# Side-chain changes in a minibinder against bacteriophage lambda head decoration protein D

A surface that mixes hydrophobic side chains, charges and exposed backbone poses a chemical problem: a binder must cover the greasy parts while compensating any polar groups it takes away from water. This site on bacteriophage lambda head decoration protein D, from Bilophila, presented such a mixture across its strands, loops and helices.

Target sequence: MSKIIVNTEVMGPDFSELVLHELNYEWSREVVTLAASEKELPFGLVLMREAGKYKPLTESTVSEAQKLGGDPIAVLITGLPAGESDQTGTVIRRGAILNGAALKFDASVTTLQAEAKLALSDLGIVIKE

Starting binder sequence: SERVRLENMREFLRLMVEYMRTGTEEAARKLERLIERARRQAEESGDPDLMQLVKNMEITLEYLKEYYGQ

In silico complex, binder last:
Amino acid sequence: MSKIIVNTEVMGPDFSELVLHELNYEWSREVVTLAASEKELPFGLVLMREAGKYKPLTESTVSEAQKLGGDPIAVLITGLPAGESDQTGTVIRRGAILNGAALKFDASVTTLQAEAKLALSDLGIVIKE
Amino acid sequence: SERVRLENMREFLRLMVEYMRTGTEEAARKLERLIERARRQAEESGDPDLMQLVKNMEITLEYLKEYYGQ
């Protein structure tokens, strides 16, 4: 893909690299609120819901996500800029097969990525390596 | 038919997670039986959306067997 990106939020190259298969796209995806973030939120970022809003999953919160059977986690499929306001984005929430090589983690997740992927599997999200 | 699709989707997801956790032949057979039931429902109703769901279930099961089977 060239540096000129015509349509990065829809079925662009990033989406096809990340989402290999969906059981039913009307049910695998959810539109959610992303909390205001000082950092850009890249396509494929693993997120965690807290108080009704999604933020990057961090190393310190992986254990909680596992205890909740993956319920609060999801994978972002709409890259979003940094900003001062909450934003709307779309996530994979269940019933999909994702390319593990395209999955992204916050920089803080240094040792628990496998555990996060296991929590995703509790949602019926297959991570293909 | 939307209700039927939703019921099949929810049950498939539950059994899919069971298979991912256990890797057992029994869990795989449950998925196969569900697909067979959904296929019959799609054929009887002629619902193209249910037919597509069945195809997606079949594809998903192929991935699951490759990664979690044996």
């Amino acid at each position: 893909m060239s540096k000129i990106i015509v349509n990065t939020e829809v079925m662009g190259p990033d989406f096809s690299e990340l989402v290999l298969h969906e059981l039913n796209y009307e049910w695998s995806r959810e539109v959610v609120t992303l909390a205001a973030s000082e950092k850009e939120l890249p396509f494929g970022l693993v997120l965690m819901r807290e108080a009704g809003k999604y933020k990057p999953l961090t190393e310190s919160t992986v254990s909680e996500a596992q205890k909740l059977g993956g319920d609060p986690i999801a994978v972002l499929i709409t890259g979003l800029p940094a900003g001062e306001s909450d934003q709307t984005g779309t996530v994979i929430r269940r019933g999909a097969i994702l390319n593990g090589a395209a999955l992204k983690f916050d920089a803080s997740v240094t040792t628990l990525q496998a555990e996060a992927k296991l929590a995703l599997s509790d949602l019926g999200i297959v991570i293909k390596e | 038919s939307e209700r039927v699709r939703l019921e099949n989707m929810r049950e498939f997801l539950r059994l899919m997670v069971e298979y991912m956790r256990t890797g057992t032949e029994e869990a795989a057979r449950k998925l196969e039986r569900l697909i067979e039931r959904a296929r019959r429902q799609a054929e009887e109703s002629g619902d193209p959306d249910l037919m597509q769901l069945v195809k997606n279930m079949e594809i998903t099961l192929e991935y699951l067997k490759e990664y979690y089977g044996q």

The 70-residue binder faced the site with helices 1 and 3. Helix 1 reached from target Leu23 and Trp27 to the stretch around Asp122 and Gly124, while helix 3 met target His21, Leu23, Ile97 and Lys128.

All structures and binding effects were computed rather than measured. Each variant was compared with the baseline, the best design so far, and its changes were discarded unless it fared better.

## V17Q + M57D

V17Q + M57D was a large predicted regression from the baseline. Binder Val17 had rested against target Asp122, and binder Met57 against target Leu23, but the variant could not be placed reliably. A carboxylate beside leucine was plausibly costly, although the two changes were not separated.

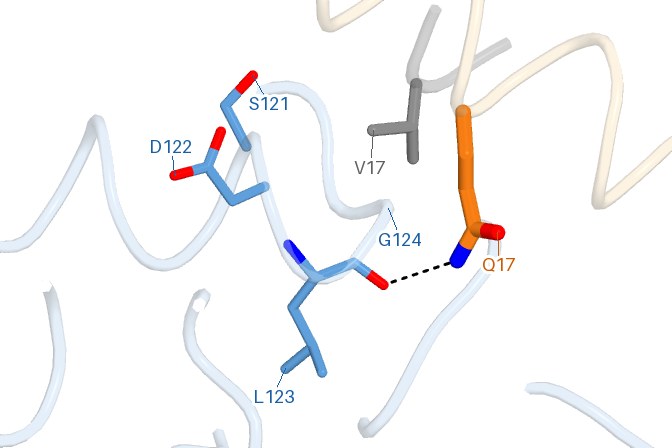
V17Q, with the old side chain in gray, the new in orange, and target Ser121, Asp122, Leu123 and Gly124 in blue. Here and below, any dashes link polar atoms that lie close in one sampled model; the discussion ignores those that don't recur across predictions.

## R5W

Relative to the baseline, R5W made the predicted interaction weaker. Binder Arg5, in helix 1, had no consistent partner, whereas tryptophan lay against target Asn24. Covering a polar amide with a large ring may have offered little reward.

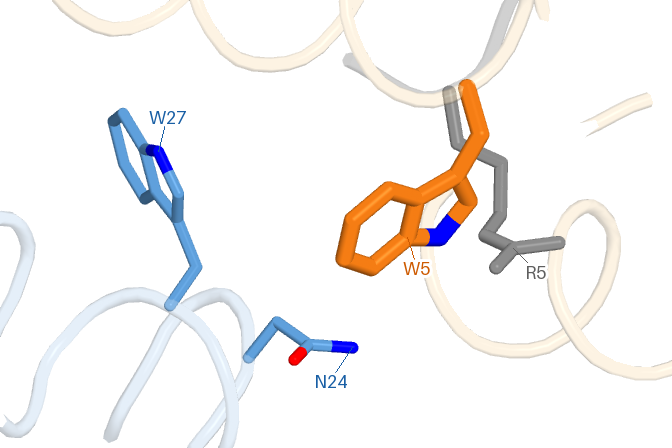
R5W near target Asn24 and Trp27.

## D49E

With D49E, binding was expected to remain about the same. Neither acid at this helix 3 position engaged the target steadily, and the extra methylene preserved the charge. The starting design remained the baseline.

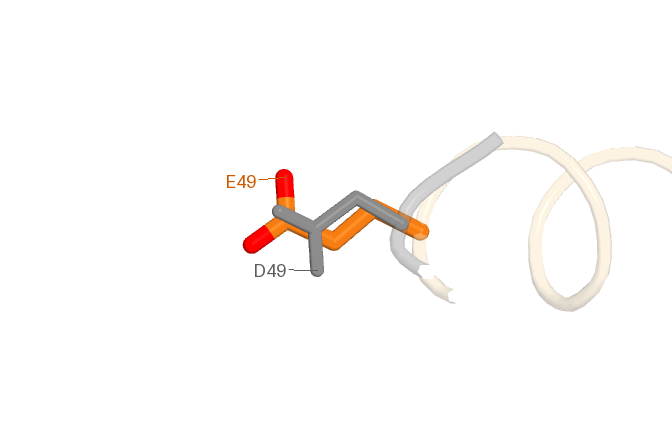
D49E, with no target residue close enough to draw.

## M16Q

For predicted binding, M16Q was beneficial. Binder Met16, in helix 1, had leaned on target Gly124; glutamine kept that contact and added a hydrogen bond to its backbone. Glycine leaves its backbone accessible, which probably suited an amide with roughly methionine's reach. This variant became the baseline.

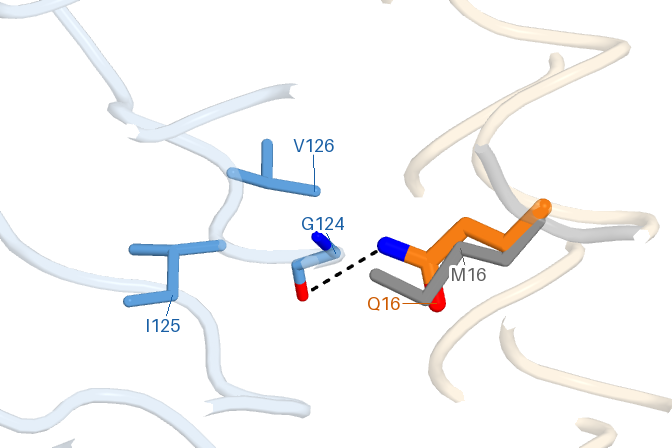
M16Q beside target Gly124, Ile125 and Val126.

## Q16A + D49G + T60S

The binder received Q16A + D49G + T60S, and predicted binding declined steeply. Binder Ala16 lost both the contact and the hydrogen bond with target Gly124, while binder Ser60 retained threonine's hydrogen bond to target His21. Binder Gly49 stayed off the interface but may have loosened helix 3. New contacts from binder Met20 and Leu64 did not make up the difference.

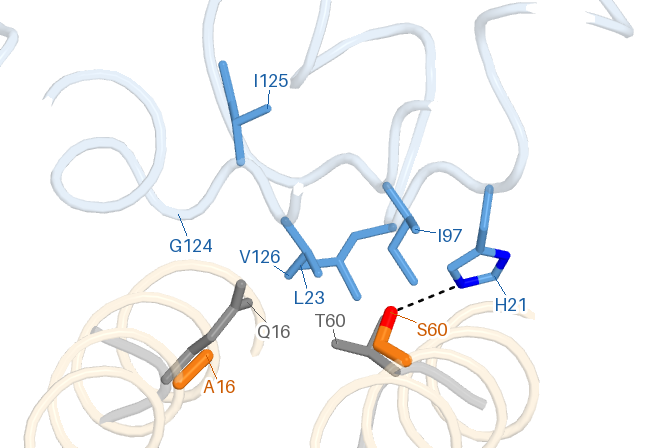
T60S and Q16A with target His21, Leu23, Gly124 and Val126.

## M9L + Q16M + L53F

M9L + Q16M + L53F marked a major setback in modelled binding. Binder Leu9 preserved methionine's contacts with target Leu23, Asn24 and Trp27. However, restoring binder Met16 removed the hydrogen bond to target Gly124, and binder Phe53 only grazed target Leu23, where leucine had nestled. Both losses could have contributed.

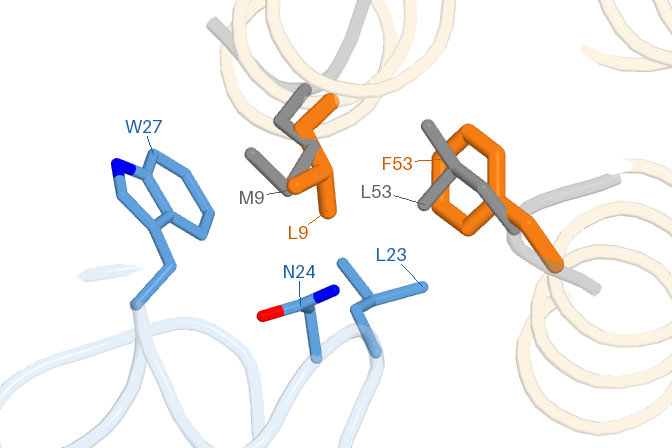
M9L and L53F around target Leu23, Asn24 and Trp27.

## L53F + I59T

Compared with the baseline, L53F + I59T weakened the computed interaction. These helix 3 positions still met target Leu23 and His21, respectively, and binder Leu13 gained contact with target Arg94. The contacts did not explain the decline.

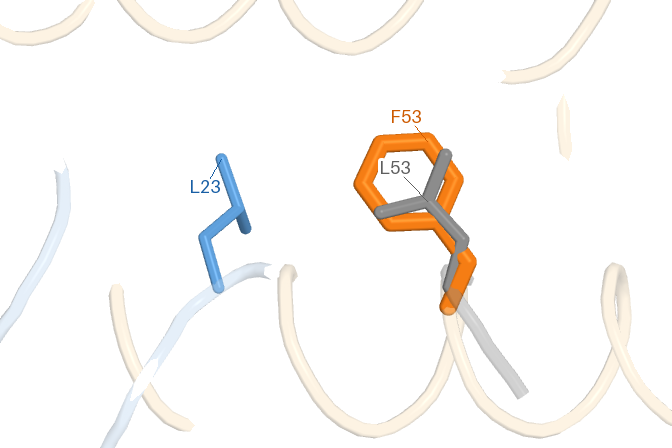
L53F beside target Leu23.

## R10K + M20L

R10K + M20L was expected to compromise binding. Binder Lys10, like arginine, only brushed target Trp27. Farther along helix 1, Met20 had spanned target Ser121 and Val126, but leucine reached only Val126, suggesting that a longer, unbranched chain fitted better.

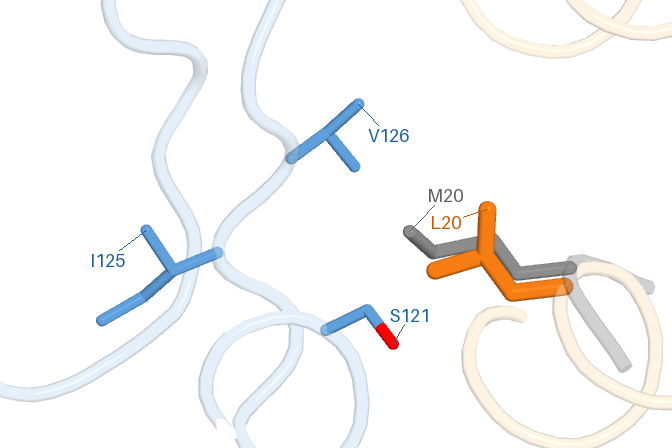
M20L with target Ser121, Ile125 and Val126.

## R10I + I59N

As far as predicted binding went, R10I + I59N was detrimental. Binder position 10 remained at the fringe of target Trp27, while binder Asn59 largely gave up isoleucine's contact with target His21. A small polar amide may have covered that ring less effectively.

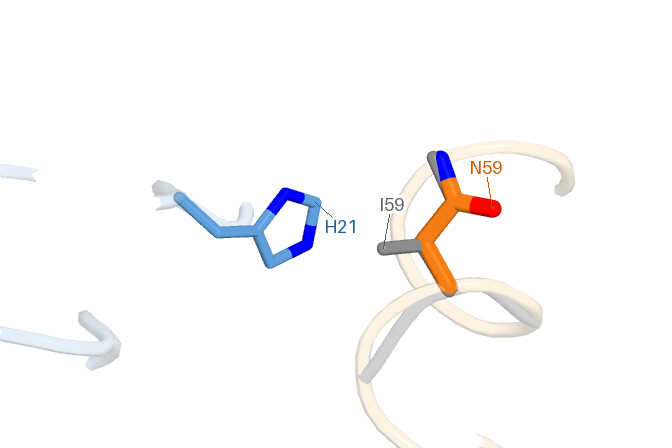
I59N beside target His21.

## L6E + L53R

After L6E + L53R, computed binding fell sharply. Binder position 6 skimmed target Trp27 with either side chain. Binder Arg53 met target Asn24 instead of Leu23, so a hydrophobic pairing was lost, a likely contributor to the fall.

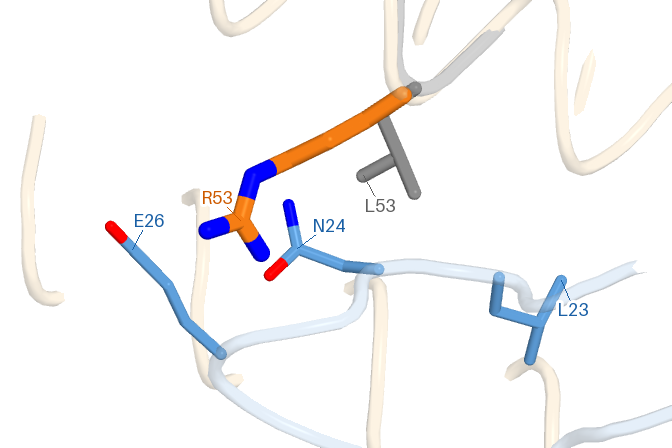
L53R near target Leu23, Asn24 and Glu26.

## M9H + Q16S + I59E

M9H + Q16S + I59E was a severe predicted regression. No dependable bound arrangement emerged, leaving the new contacts unknown. The changes put polar groups where the binder had covered target Leu23, Trp27 and His21, and shortened the side chain that had reached target Gly124. Any of these might have mattered.

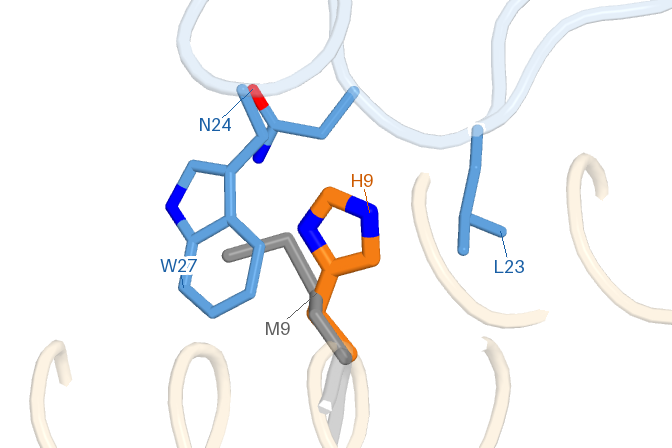
M9H with target Leu23, Asn24 and Trp27.

## D49E + E62A + Y67L

Relative to the baseline, D49E + E62A + Y67L strengthened the predicted interaction, and all three helix 3 changes were carried forward. Binder positions 49 and 62 had no steady partners before or after, while position 67 exchanged glancing contact with target Ile127 and Glu129 for a similar touch on Val126. Binder Met9 and Met57 even lost contact with target Leu23, so the contacts left the gain unexplained.

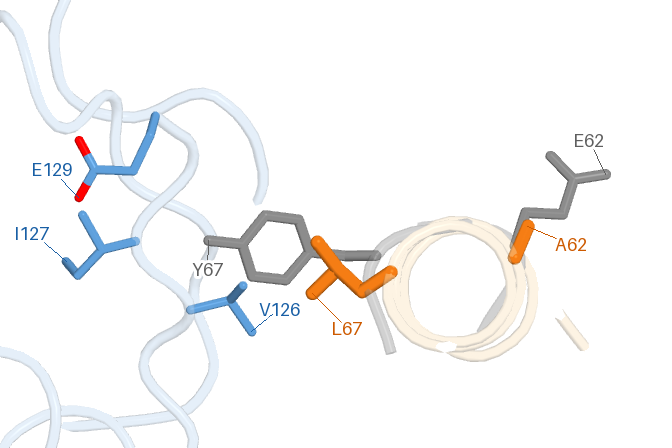
Y67L and E62A with target Val126, Ile127 and Glu129.

## N56R + Y63D + L67F

With N56R + Y63D + L67F, binding was expected to suffer badly. Binder Arg56 kept its backbone hydrogen bond to target His21, but bonded to the backbone of target Glu22 instead of Leu23. Binder Asp63 formed a salt bridge with target Lys128 while losing target Val126, from which binder Phe67 also withdrew. The new charge pair apparently could not offset the other disruptions.

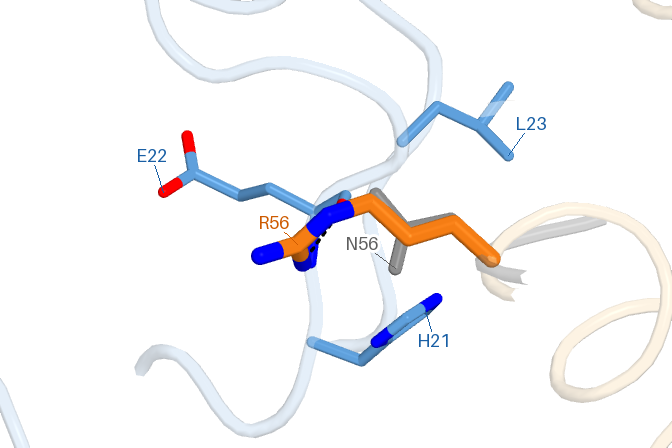
N56R beside target His21, Glu22 and Leu23.

## L64E

For modelled binding, L64E was highly detrimental. Leucine at this helix 3 position had only grazed target Val126, whereas glutamate pressed against it, probably paying a penalty for shedding water. Binder Met9 and Met57 regained target Leu23, but binder Gln16 lost its hydrogen bond, and binder Leu13 and Tyr63 lost contact with target Gly124 and Val126, respectively.

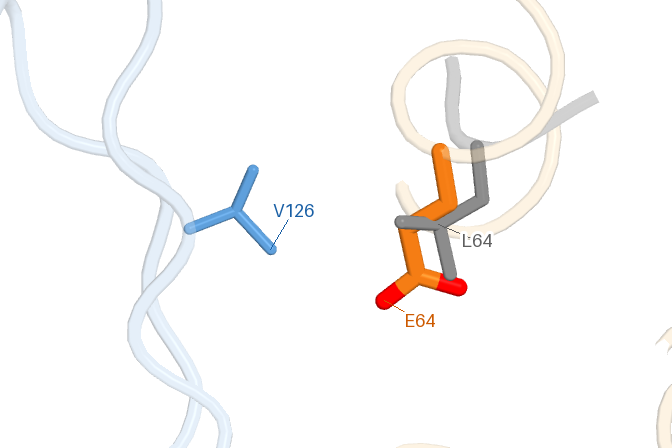
L64E beside target Val126.

## R10Y + Q16N + N56A

Introducing R10Y + Q16N + N56A brought a large decline in predicted binding. Binder Tyr10 gained a hydrogen bond to target Trp27, but binder Asn16 and Ala56 lost those to the backbones of target Gly124 and Leu23, respectively. Binder Leu13 also left target Gly124. Asparagine is one methylene shorter than glutamine, suggesting that reach mattered alongside chemistry.

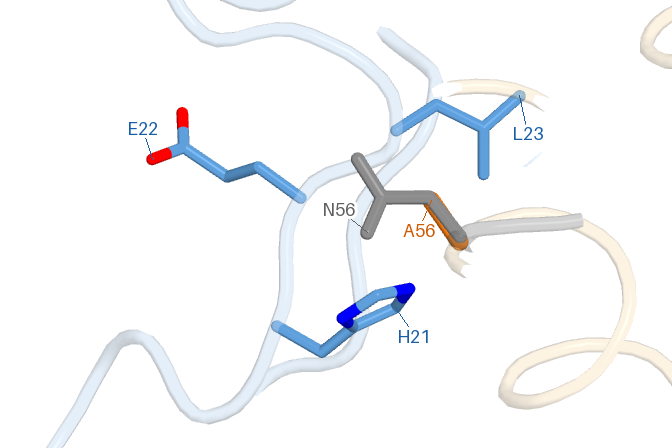
N56A with target His21, Glu22 and Leu23.

## L13M + M20L

L13M + M20L fell far behind the baseline in computed binding. Binder Met13 added target Leu123 to its existing partners, Trp27 and Gly124. Binder Leu20 this time kept target Ser121 and lost Val126, which binder Tyr63 also lost. Poorer coverage of that valine may have outweighed the added contact.

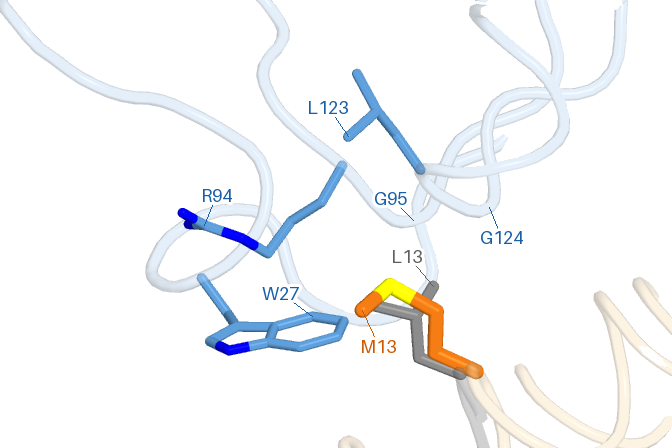
L13M among target Trp27, Arg94, Leu123 and Gly124.

## R10E + Y63F

Against the baseline, R10E + Y63F made the predicted interaction stronger, and both changes were kept. Binder Glu10 still only brushed target Trp27, and binder Phe63 retained tyrosine's contacts with target Ile97, Val126 and Lys128. Binder Met9 and Met57 returned to target Leu23, and binder Leu64 settled against target Val126. Removing the hydroxyl may have eased hydrophobic packing, but the charge reversal could also have contributed.

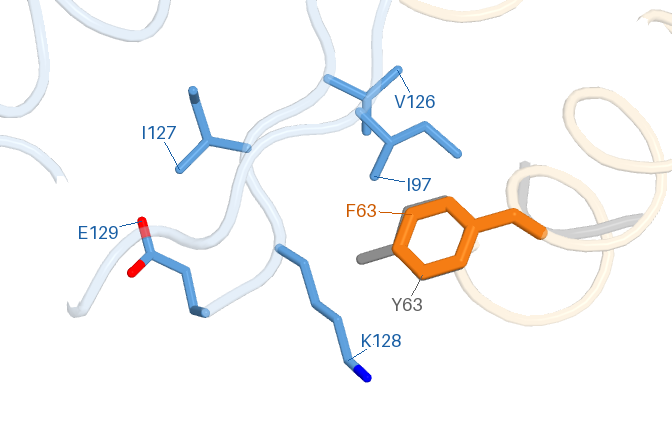
Y63F with target Ile97, Val126 and Lys128.

## M20Y + R21Y

M20Y + R21Y was expected to impair binding greatly. Binder Tyr20 kept target Ser121 but traded Val126 for Leu118. Binder Tyr21 touched and hydrogen-bonded to target Asp122, replacing arginine's salt bridge. Bulky neutral rings probably matched the shape and charge here less well.

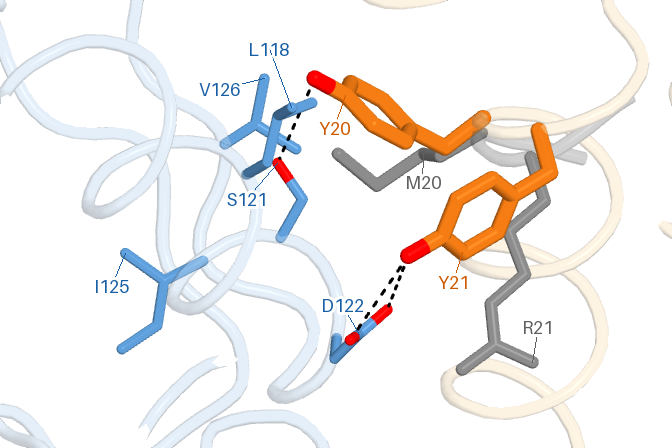
M20Y and R21Y near target Leu118, Ser121, Asp122 and Val126.

## L13M + V17D + R21E

For predicted binding, L13M + V17D + R21E was very harmful. The variant had no trustworthy placement from which to read contacts. Binder Val17 and Arg21 had both met target Asp122, so making them acidic plausibly introduced repulsion, although the role of L13M was not isolated.

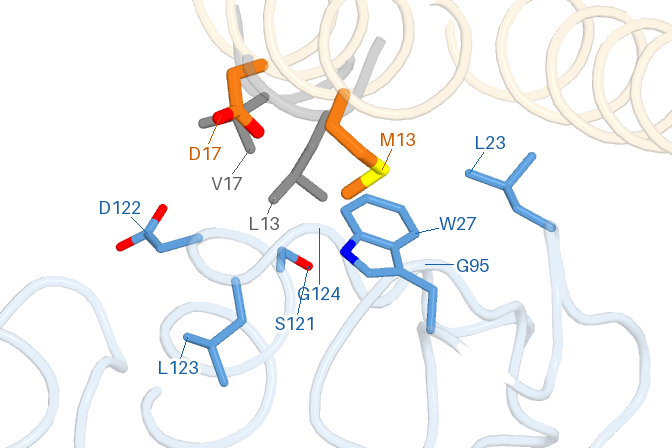
L13M and V17D with target Trp27, Asp122, Leu123 and Gly124.

## The resulting design

The best design was the R10E + Y63F variant, which differed from the start by R10E + M16Q + D49E + E62A + Y63F + Y67L. Its predicted binding was far better than the starting binder's, and its interface was modelled with confidence.

Final binder sequence: SERVRLENMEEFLRLQVEYMRTGTEEAARKLERLIERARRQAEESGDPELMQLVKNMEITLAFLKELYGQ

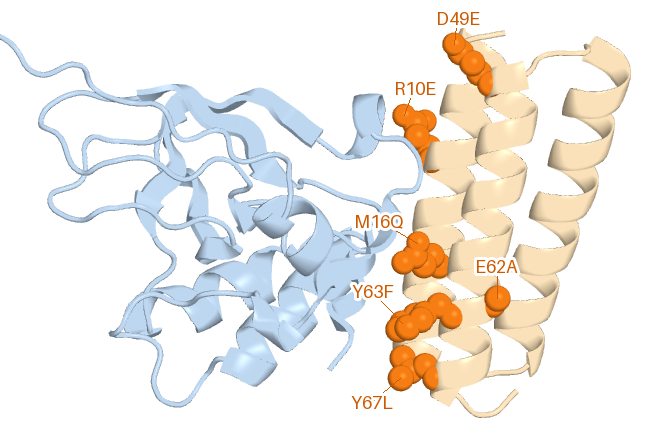
The final complex, with the target in pale blue, the binder in pale orange and side chains that differ from the start as orange spheres.

## What this target wants from a binder

The predictions favored hydrophobic cover around target Leu23, supplied by binder Met9, Phe12, Leu53 and Met57, with Leu13 against target Trp27 and Ile59 against target His21. Around target Val126, they favored the binder's flexible Met20, aromatic Phe63 and aliphatic Leu64.

The preferred polar side chains had specific partners. Binder Gln16 reached the backbone of target Gly124, the only gain traced to a single change. Binder Asn56 bonded to the backbone of target Leu23, binder Thr60 bonded to target His21, and binder Arg21 paired with target Asp122 alongside the binder's nonpolar Val17.

The predictions clearly disfavored an acid at binder position 64 and, less strongly, tryptophan at position 5. Combined variants argued more tentatively against charges facing target Leu23, acids facing target Asp122, shorter side chains at binder position 16, and leucine or tyrosine at position 20. Overall, they favored keeping both hydrophobic patches covered while giving polar groups enough length to reach the target's backbone.